User: The target is an RNA-binding S4 domain-containing protein from Gammaproteobacteria.

Target sequence: MAQNTNVTITGEYIELNKLLKFESLVDSGGHAKQVIADGLVFVNGEVATQTRKKIINGDVVEFNGEYLRIHAN

Starting nanobody, numbered sequentially along the chain: QVQLQESGGGLVQPGGSLRLSCAASGSGLNIPLMGWYRQAPGKQRELVAAINNDGPTQYADSVKGRFTISRDNAKNTVYLQMNSLKPEDTAVYYCTAFDKKTKEIYWGQGTQVTVSS

Structure prediction before any mutation:
Amino acid sequence: MAQNTNVTITGEYIELNKLLKFESLVDSGGHAKQVIADGLVFVNGEVATQTRKKIINGDVVEFNGEYLRIHAN
Amino acid sequence: QVQLQESGGGLVQPGGSLRLSCAASGSGLNIPLMGWYRQAPGKQRELVAAINNDGPTQYADSVKGRFTISRDNAKNTVYLQMNSLKPEDTAVYYCTAFDKKTKEIYWGQGTQVTVSS
Repeated sequence: MAQNTNVTITGEYIELNKLLKFESLVDSGGHAKQVIADGLVFVNGEVATQTRKKIINGDVVEFNGEYLRIHAN
Repeated sequence: QVQLQESGGGLVQPGGSLRLSCAASGSGLNIPLMGWYRQAPGKQRELVAAINNDGPTQYADSVKGRFTISRDNAKNTVYLQMNSLKPEDTAVYYCTAFDKKTKEIYWGQGTQVTVSS
């Protein structure tokens, strides 16, 4: 339904693989690693290459038609 | 601000082809990701295809092998070649662009594609 999901994090960052799992976009850490390695995840419009890329306030992550907007406290 | 103009929709018979185009315009554009979504009546909007300015692409499973996304970076224009069209492809097709400068996602007004006998 919604194309933009706001994700609130309590620390300075969340690792990309954990973000995908936390938002239920993947079934497991292994699944997250696979989709990132396959070049299927975009961060701020660019292909993400690092499984544990630090995602910070203001970042926009796209995977499989879902946009996640990151907000930090 | 980014403006998106779609073209190329219409009525086509099953098995036919259409080519959609969408040009992004605005000042100082940095558009690393462009794409196409579609929405059929009574259904959720879904990704059809997306393309990064360095070449990586995504496709919905339902269109793989039939649709091809491409872009002309110099013109900030994205294309969707739709072959072997099926009635299930009937929808409004929306162009999208992610502007890196503003981190905003822009949407076109949509173009109707109808696949019917």

Expert: All structures and binding effects here are computed estimates, which only experiments could confirm.

User: What does F98→W in the binder's CDR3 do in the first round?

Expert: It comes out behind in the prediction, so the starting design stays the reference. F98 rests against target N44, G45 and V60, whereas the tryptophan variant has no reliably modelled pose. The larger ring may not fit there.

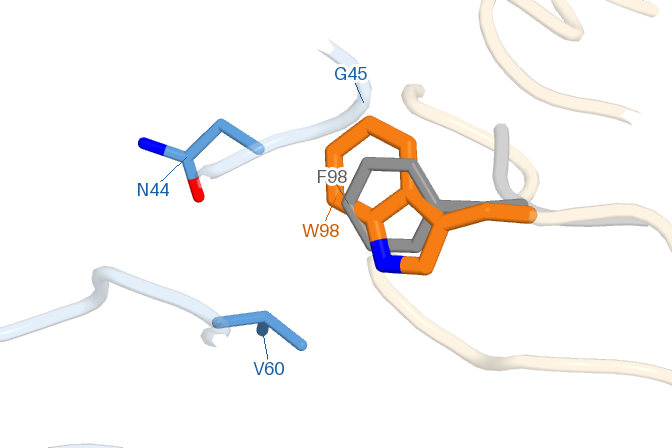
F98→W beside target N44, G45 and V60, with the old side chain gray, the new one orange and target residues blue. Each close-up shows one of several predicted models, with close polar atoms joined by dashes; the discussion ignores those that don't recur across predictions.

User: And L33→F, in CDR1?

Expert: The prediction puts it far behind. L33 lies against target F42 and G45, and with phenylalanine the binder cannot be placed with confidence. A rigid aromatic ring plausibly crowds a spot that accommodates leucine.

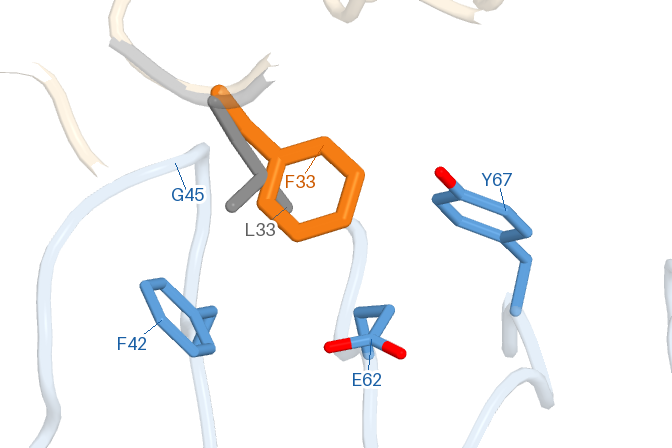
L33→F with target F42, G45, E62 and Y67.

User: How about F98→Y?

Expert: This comes out behind the reference too. No dependable pose shows what becomes of the contacts with target N44, G45 and V60. Tyrosine adds only a hydroxyl, so the site may lack either room or a partner for that polar group.

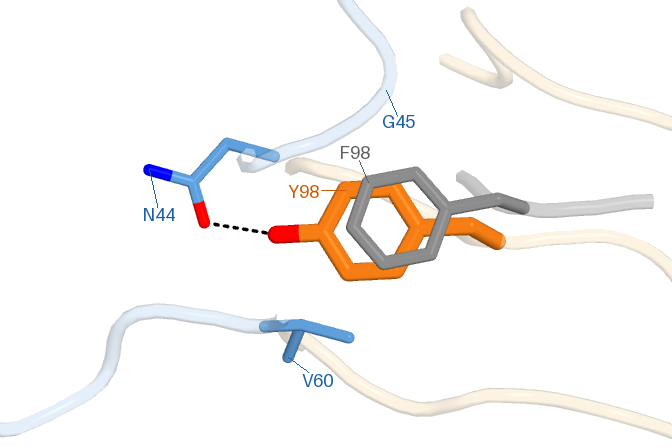
F98→Y near target N44, G45 and V60.

User: What happens with D54→K in CDR2 together with K100→L in CDR3?

Expert: The pair comes out ahead in the prediction and becomes the reference. D54 sits near target E46, another negative charge, and lysine removes that likely repulsion while only grazing E46. At position 100, leucine trades a salt bridge with E46 for packing against target N44. Binder Y37 also gains contact with target A2. Neither mutation is tested alone, so the credit cannot be divided.

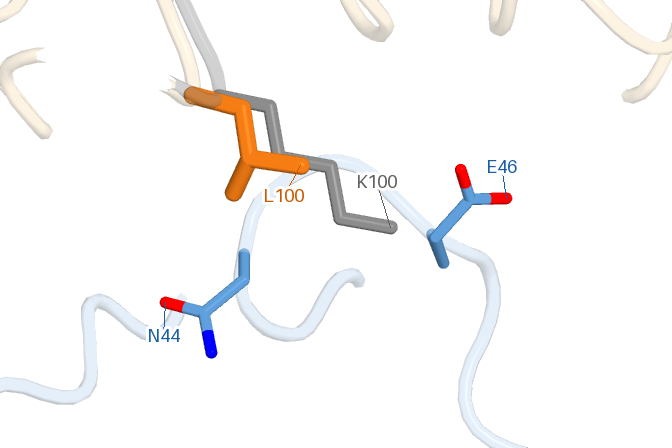
K100→L with target N44 and E46.

User: Next, Q58→W in CDR2 with E104→Q in CDR3?

Expert: Together they fall behind in the prediction. Q58 hydrogen-bonds to target E62 and the backbone of L40, and touches F42. Tryptophan lies against L40 and F42 but makes neither bond. Neutral Q104 gives up the salt bridge to target R69, and binder Y37 loses target A2. The lost polar pairings may be the cost, though either mutation could be responsible.

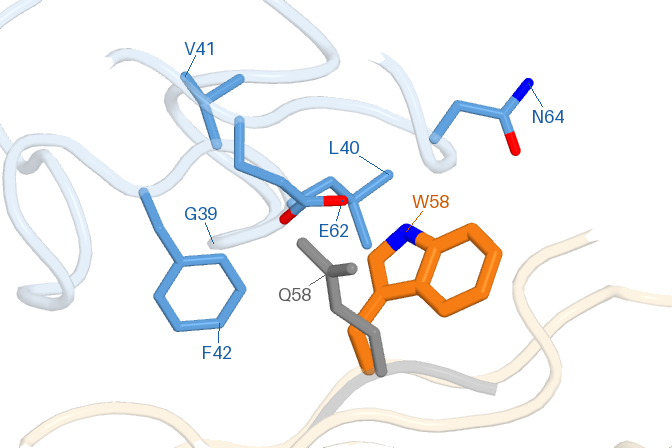
Q58→W among target L40, F42, E62 and their neighbours.

User: What does P32→G do in CDR1?

Expert: It lands behind the reference. P32 sits against target G45, which glycine hardly reaches. Binder L33 moves from G45 to target E62, and binder Q58 loses its hydrogen bond to E62. New contacts from binder L47 to target N64 and binder L100 to target G45 apparently do not compensate.

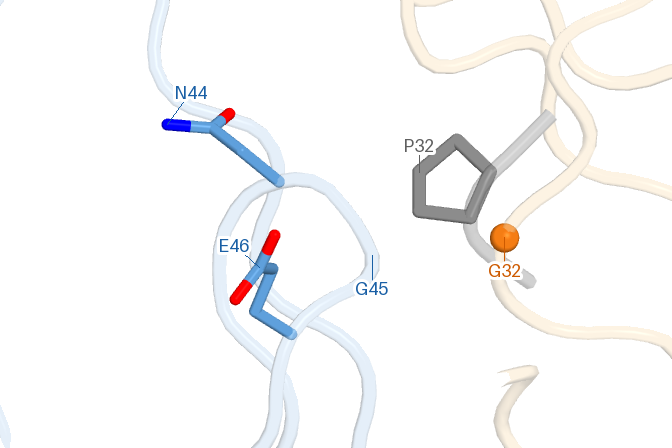
P32→G beside target N44, G45 and E46.

User: And I105→G, in CDR3?

Expert: This one comes out ahead in the prediction and is carried forward. Isoleucine's contact with target Y67 gives way to a hydrogen bond from the glycine backbone to target N4, and the pose shifts. In the binder's framework, Y37 gains a hydrogen bond to target E62 and contact with N64 while leaving A2, and L47 moves from target G65 to F42. Binder P56 loses target V47. Removing the side chain may let the nanobody settle into a better fit.

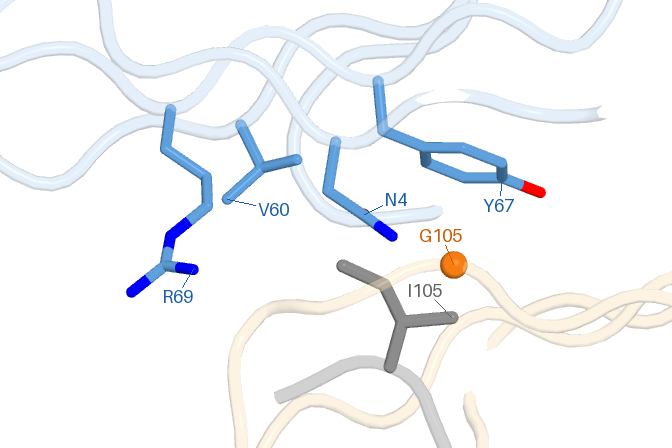
I105→G with target N4, V60, Y67 and R69.

User: How does Q58→T fare?

Expert: It moves ahead in the prediction and joins the reference. In the shifted pose, Q58 touches target F42 and V47, while threonine keeps only F42. The contacts do not explain the gain, although a short, branched side chain may lose less freedom on meeting the ring.

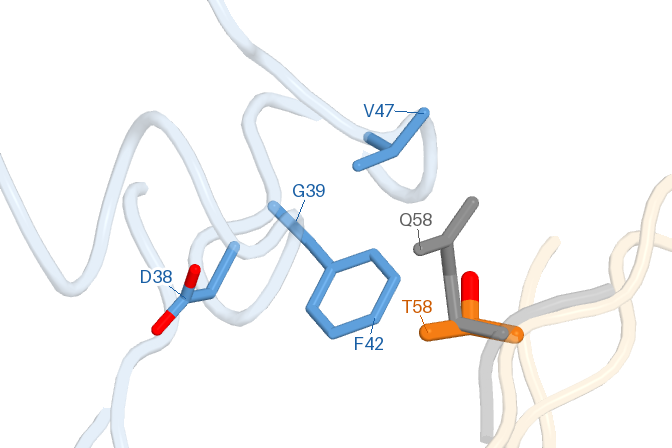
Q58→T near target D38, G39, F42 and V47.

User: What about N52→D in CDR2?

Expert: That comes out far behind in the prediction. N52 hydrogen-bonds to the backbone of target G45, whereas aspartate only brushes G45 and E46, and binder T58 loses target F42. Aspartate has a similar shape but lacks the amide's hydrogen-bond donor, and its negative charge is probably unwelcome near E46.

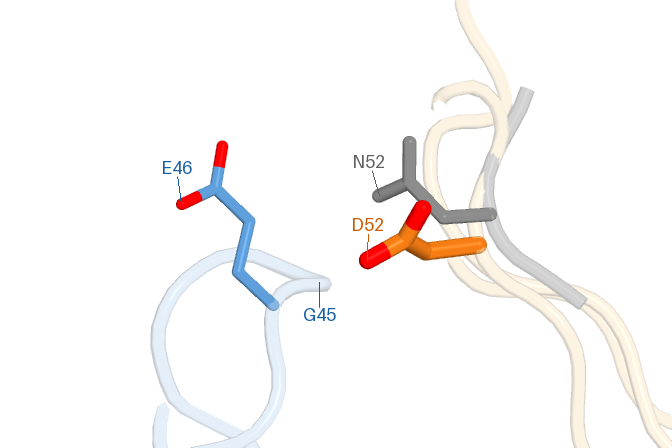
N52→D beside target G45 and E46.

User: And G105→M?

Expert: Methionine leaves the design far behind the reference. Glycine's backbone bonds to target N4, but the variant yields no trustworthy pose to compare. Since glycine also outperforms isoleucine, a bulky side chain here probably obstructs the close approach.

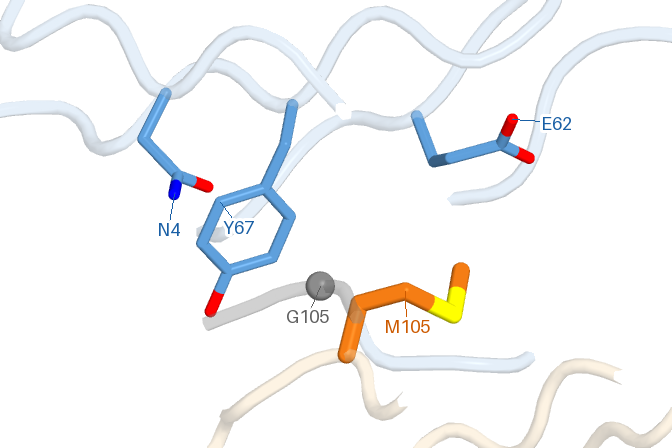
G105→M with target N4, E62 and Y67.

User: What does P32→G do on the current reference?

Expert: It comes out about level in the prediction, and the reference keeps proline. The contact with target G45 disappears and glycine finds no lasting partner, while binder K103 gains a backbone hydrogen bond to target R69. That gain may offset the loss.

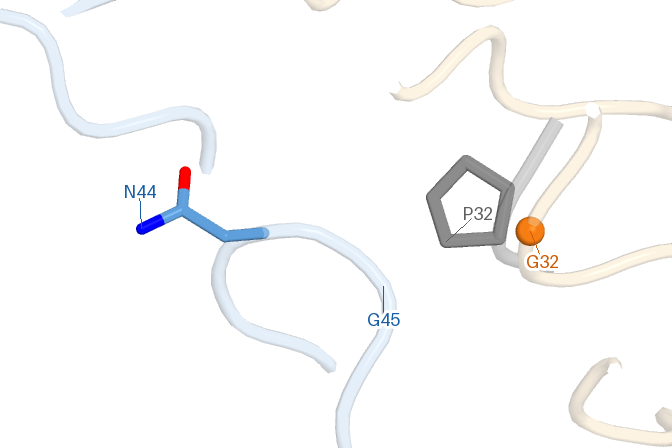
P32→G near target N44 and G45.

User: How does a round with F98→I go?

Expert: Isoleucine comes out ahead in the prediction and is kept. F98 now touches target N44, V60 and Y67, whereas I98 rests against E62 and Y67. Binder L100 gains contact with target N44, and binder K103 with target R69. A smaller hydrophobic side chain may let CDR3 sit more snugly, which fits the tryptophan and tyrosine results, although those come from before the pose shift.

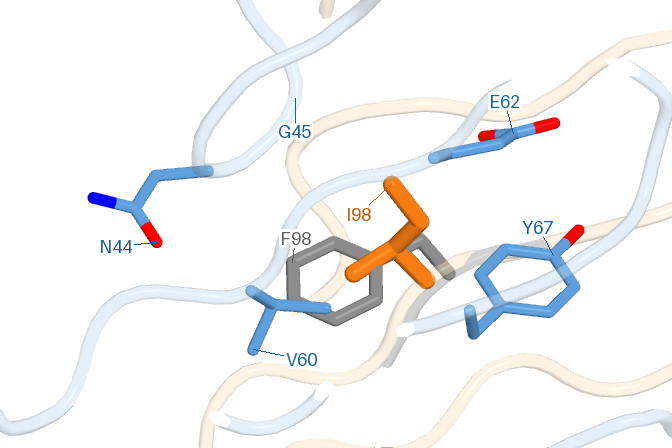
F98→I among target N44, G45, V60, E62 and Y67.

User: With I98 in place, what does N52→D do?

Expert: The prediction places it behind. The hydrogen bond to the target G45 backbone is lost again. Binder T58 leaves target F42 and bonds to the backbone of target G39, and binder L47 picks up target L40. These contacts may soften the loss without making up for it.

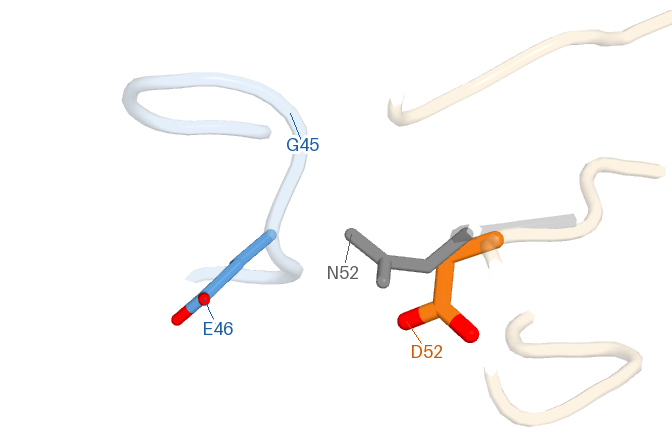
N52→D with target G45 and E46.

User: And A50→Y, in CDR2?

Expert: It comes out far behind in the prediction. Alanine touches target F42, and tyrosine keeps that contact while adding packing and a hydrogen bond with target E62. Binder Y37 and T96 also gain hydrogen bonds, to the target's N64 backbone and Y67 respectively. However, binder L47 loses F42, binder I98 loses E62, and binder R45 slides from target N64 to G65. The large ring seems to displace contacts worth more than those it adds.

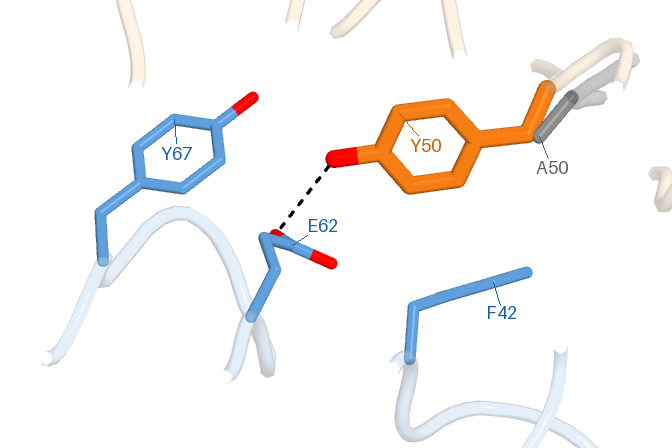
A50→Y beside target F42, E62 and Y67.

User: What about P32→G now that position 98 is isoleucine?

Expert: Here it falls behind the reference. Glycine loses target G45 and holds no stable contact. Binder R45, I98 and L100 lose their packing against target N64, E62 and N44 respectively, while I98 gains target V60 and binder W107 gains target Q3. Proline's rigidity may help position the binder, to a degree that depends on the surrounding sequence.

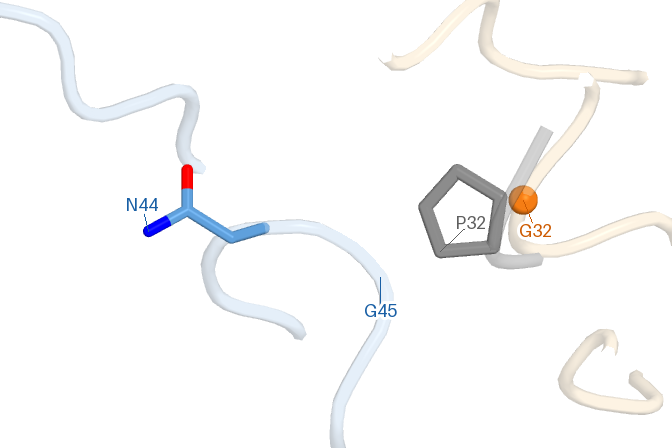
P32→G with target N44 and G45.

User: And P32→G combined with N52→D?

Expert: The combination comes out far behind in the prediction, further than either mutation alone on this reference. Target G45 loses both the proline contact and the asparagine hydrogen bond, and D52 merely skims G45 and E46. Binder R45, I98 and L100 shed the same packing as in the previous round, although I98 reaches target V60 and binder K103 bonds to target N44. Two losses at the same target loop appear to compound.

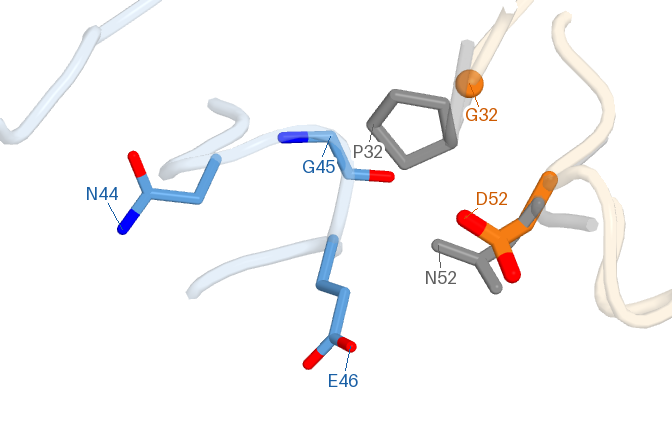
P32→G and N52→D near target N44, G45 and E46.

User: Which design is best overall?

Expert: It is the one carrying D54→K, Q58→T, F98→I, K100→L and I105→G. It comes out far ahead of the start in the prediction, with a confidently modelled interface.

Final sequence: QVQLQESGGGLVQPGGSLRLSCAASGSGLNIPLMGWYRQAPGKQRELVAAINNKGPTTYADSVKGRFTISRDNAKNTVYLQMNSLKPEDTAVYYCTAIDLKTKEGYWGQGTQVTVSS

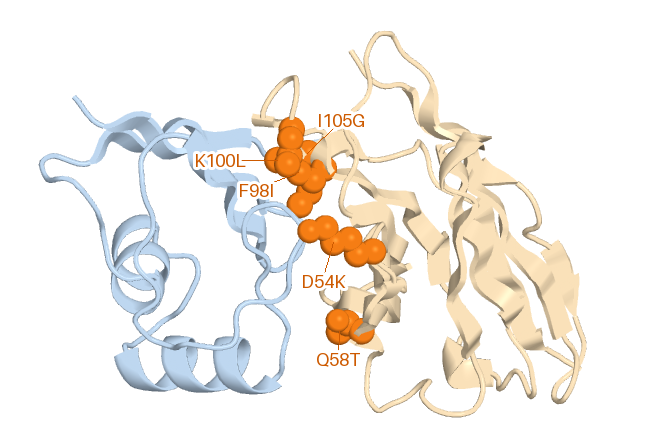
The whole final complex, with the target pale blue, the binder pale orange and side chains that differ from the start as orange spheres.

User: What does this target want from a binder?

Expert: The predictions favor modestly sized side chains for packing. Binder L33, L47, A50 and T58 gather around target F42, while binder I98 meets target E62 and Y67. Along the target's N44 to E46 loop, they favor the binder's rigid P32 and hydrogen-bonding N52 at G45. K54 and L100 are favored as a pair, with L100 against target N44 and K54 forming a salt bridge to target E46 in the final model.

The binder's framework contributes too: Y37 hydrogen-bonds to target E62 and G65, R45 pairs with target E66, and W107 covers target M1, A2 and G65. In CDR3, K103 lies along target V60 and R69, acidic E104 pairs with R69, and glycine at 105 brings the backbone up to target N4.

The predictions disfavor aromatic rings at binder positions 33, 50 and 98, bulk at 105, aspartate at 52 and, in most settings, glycine at 32.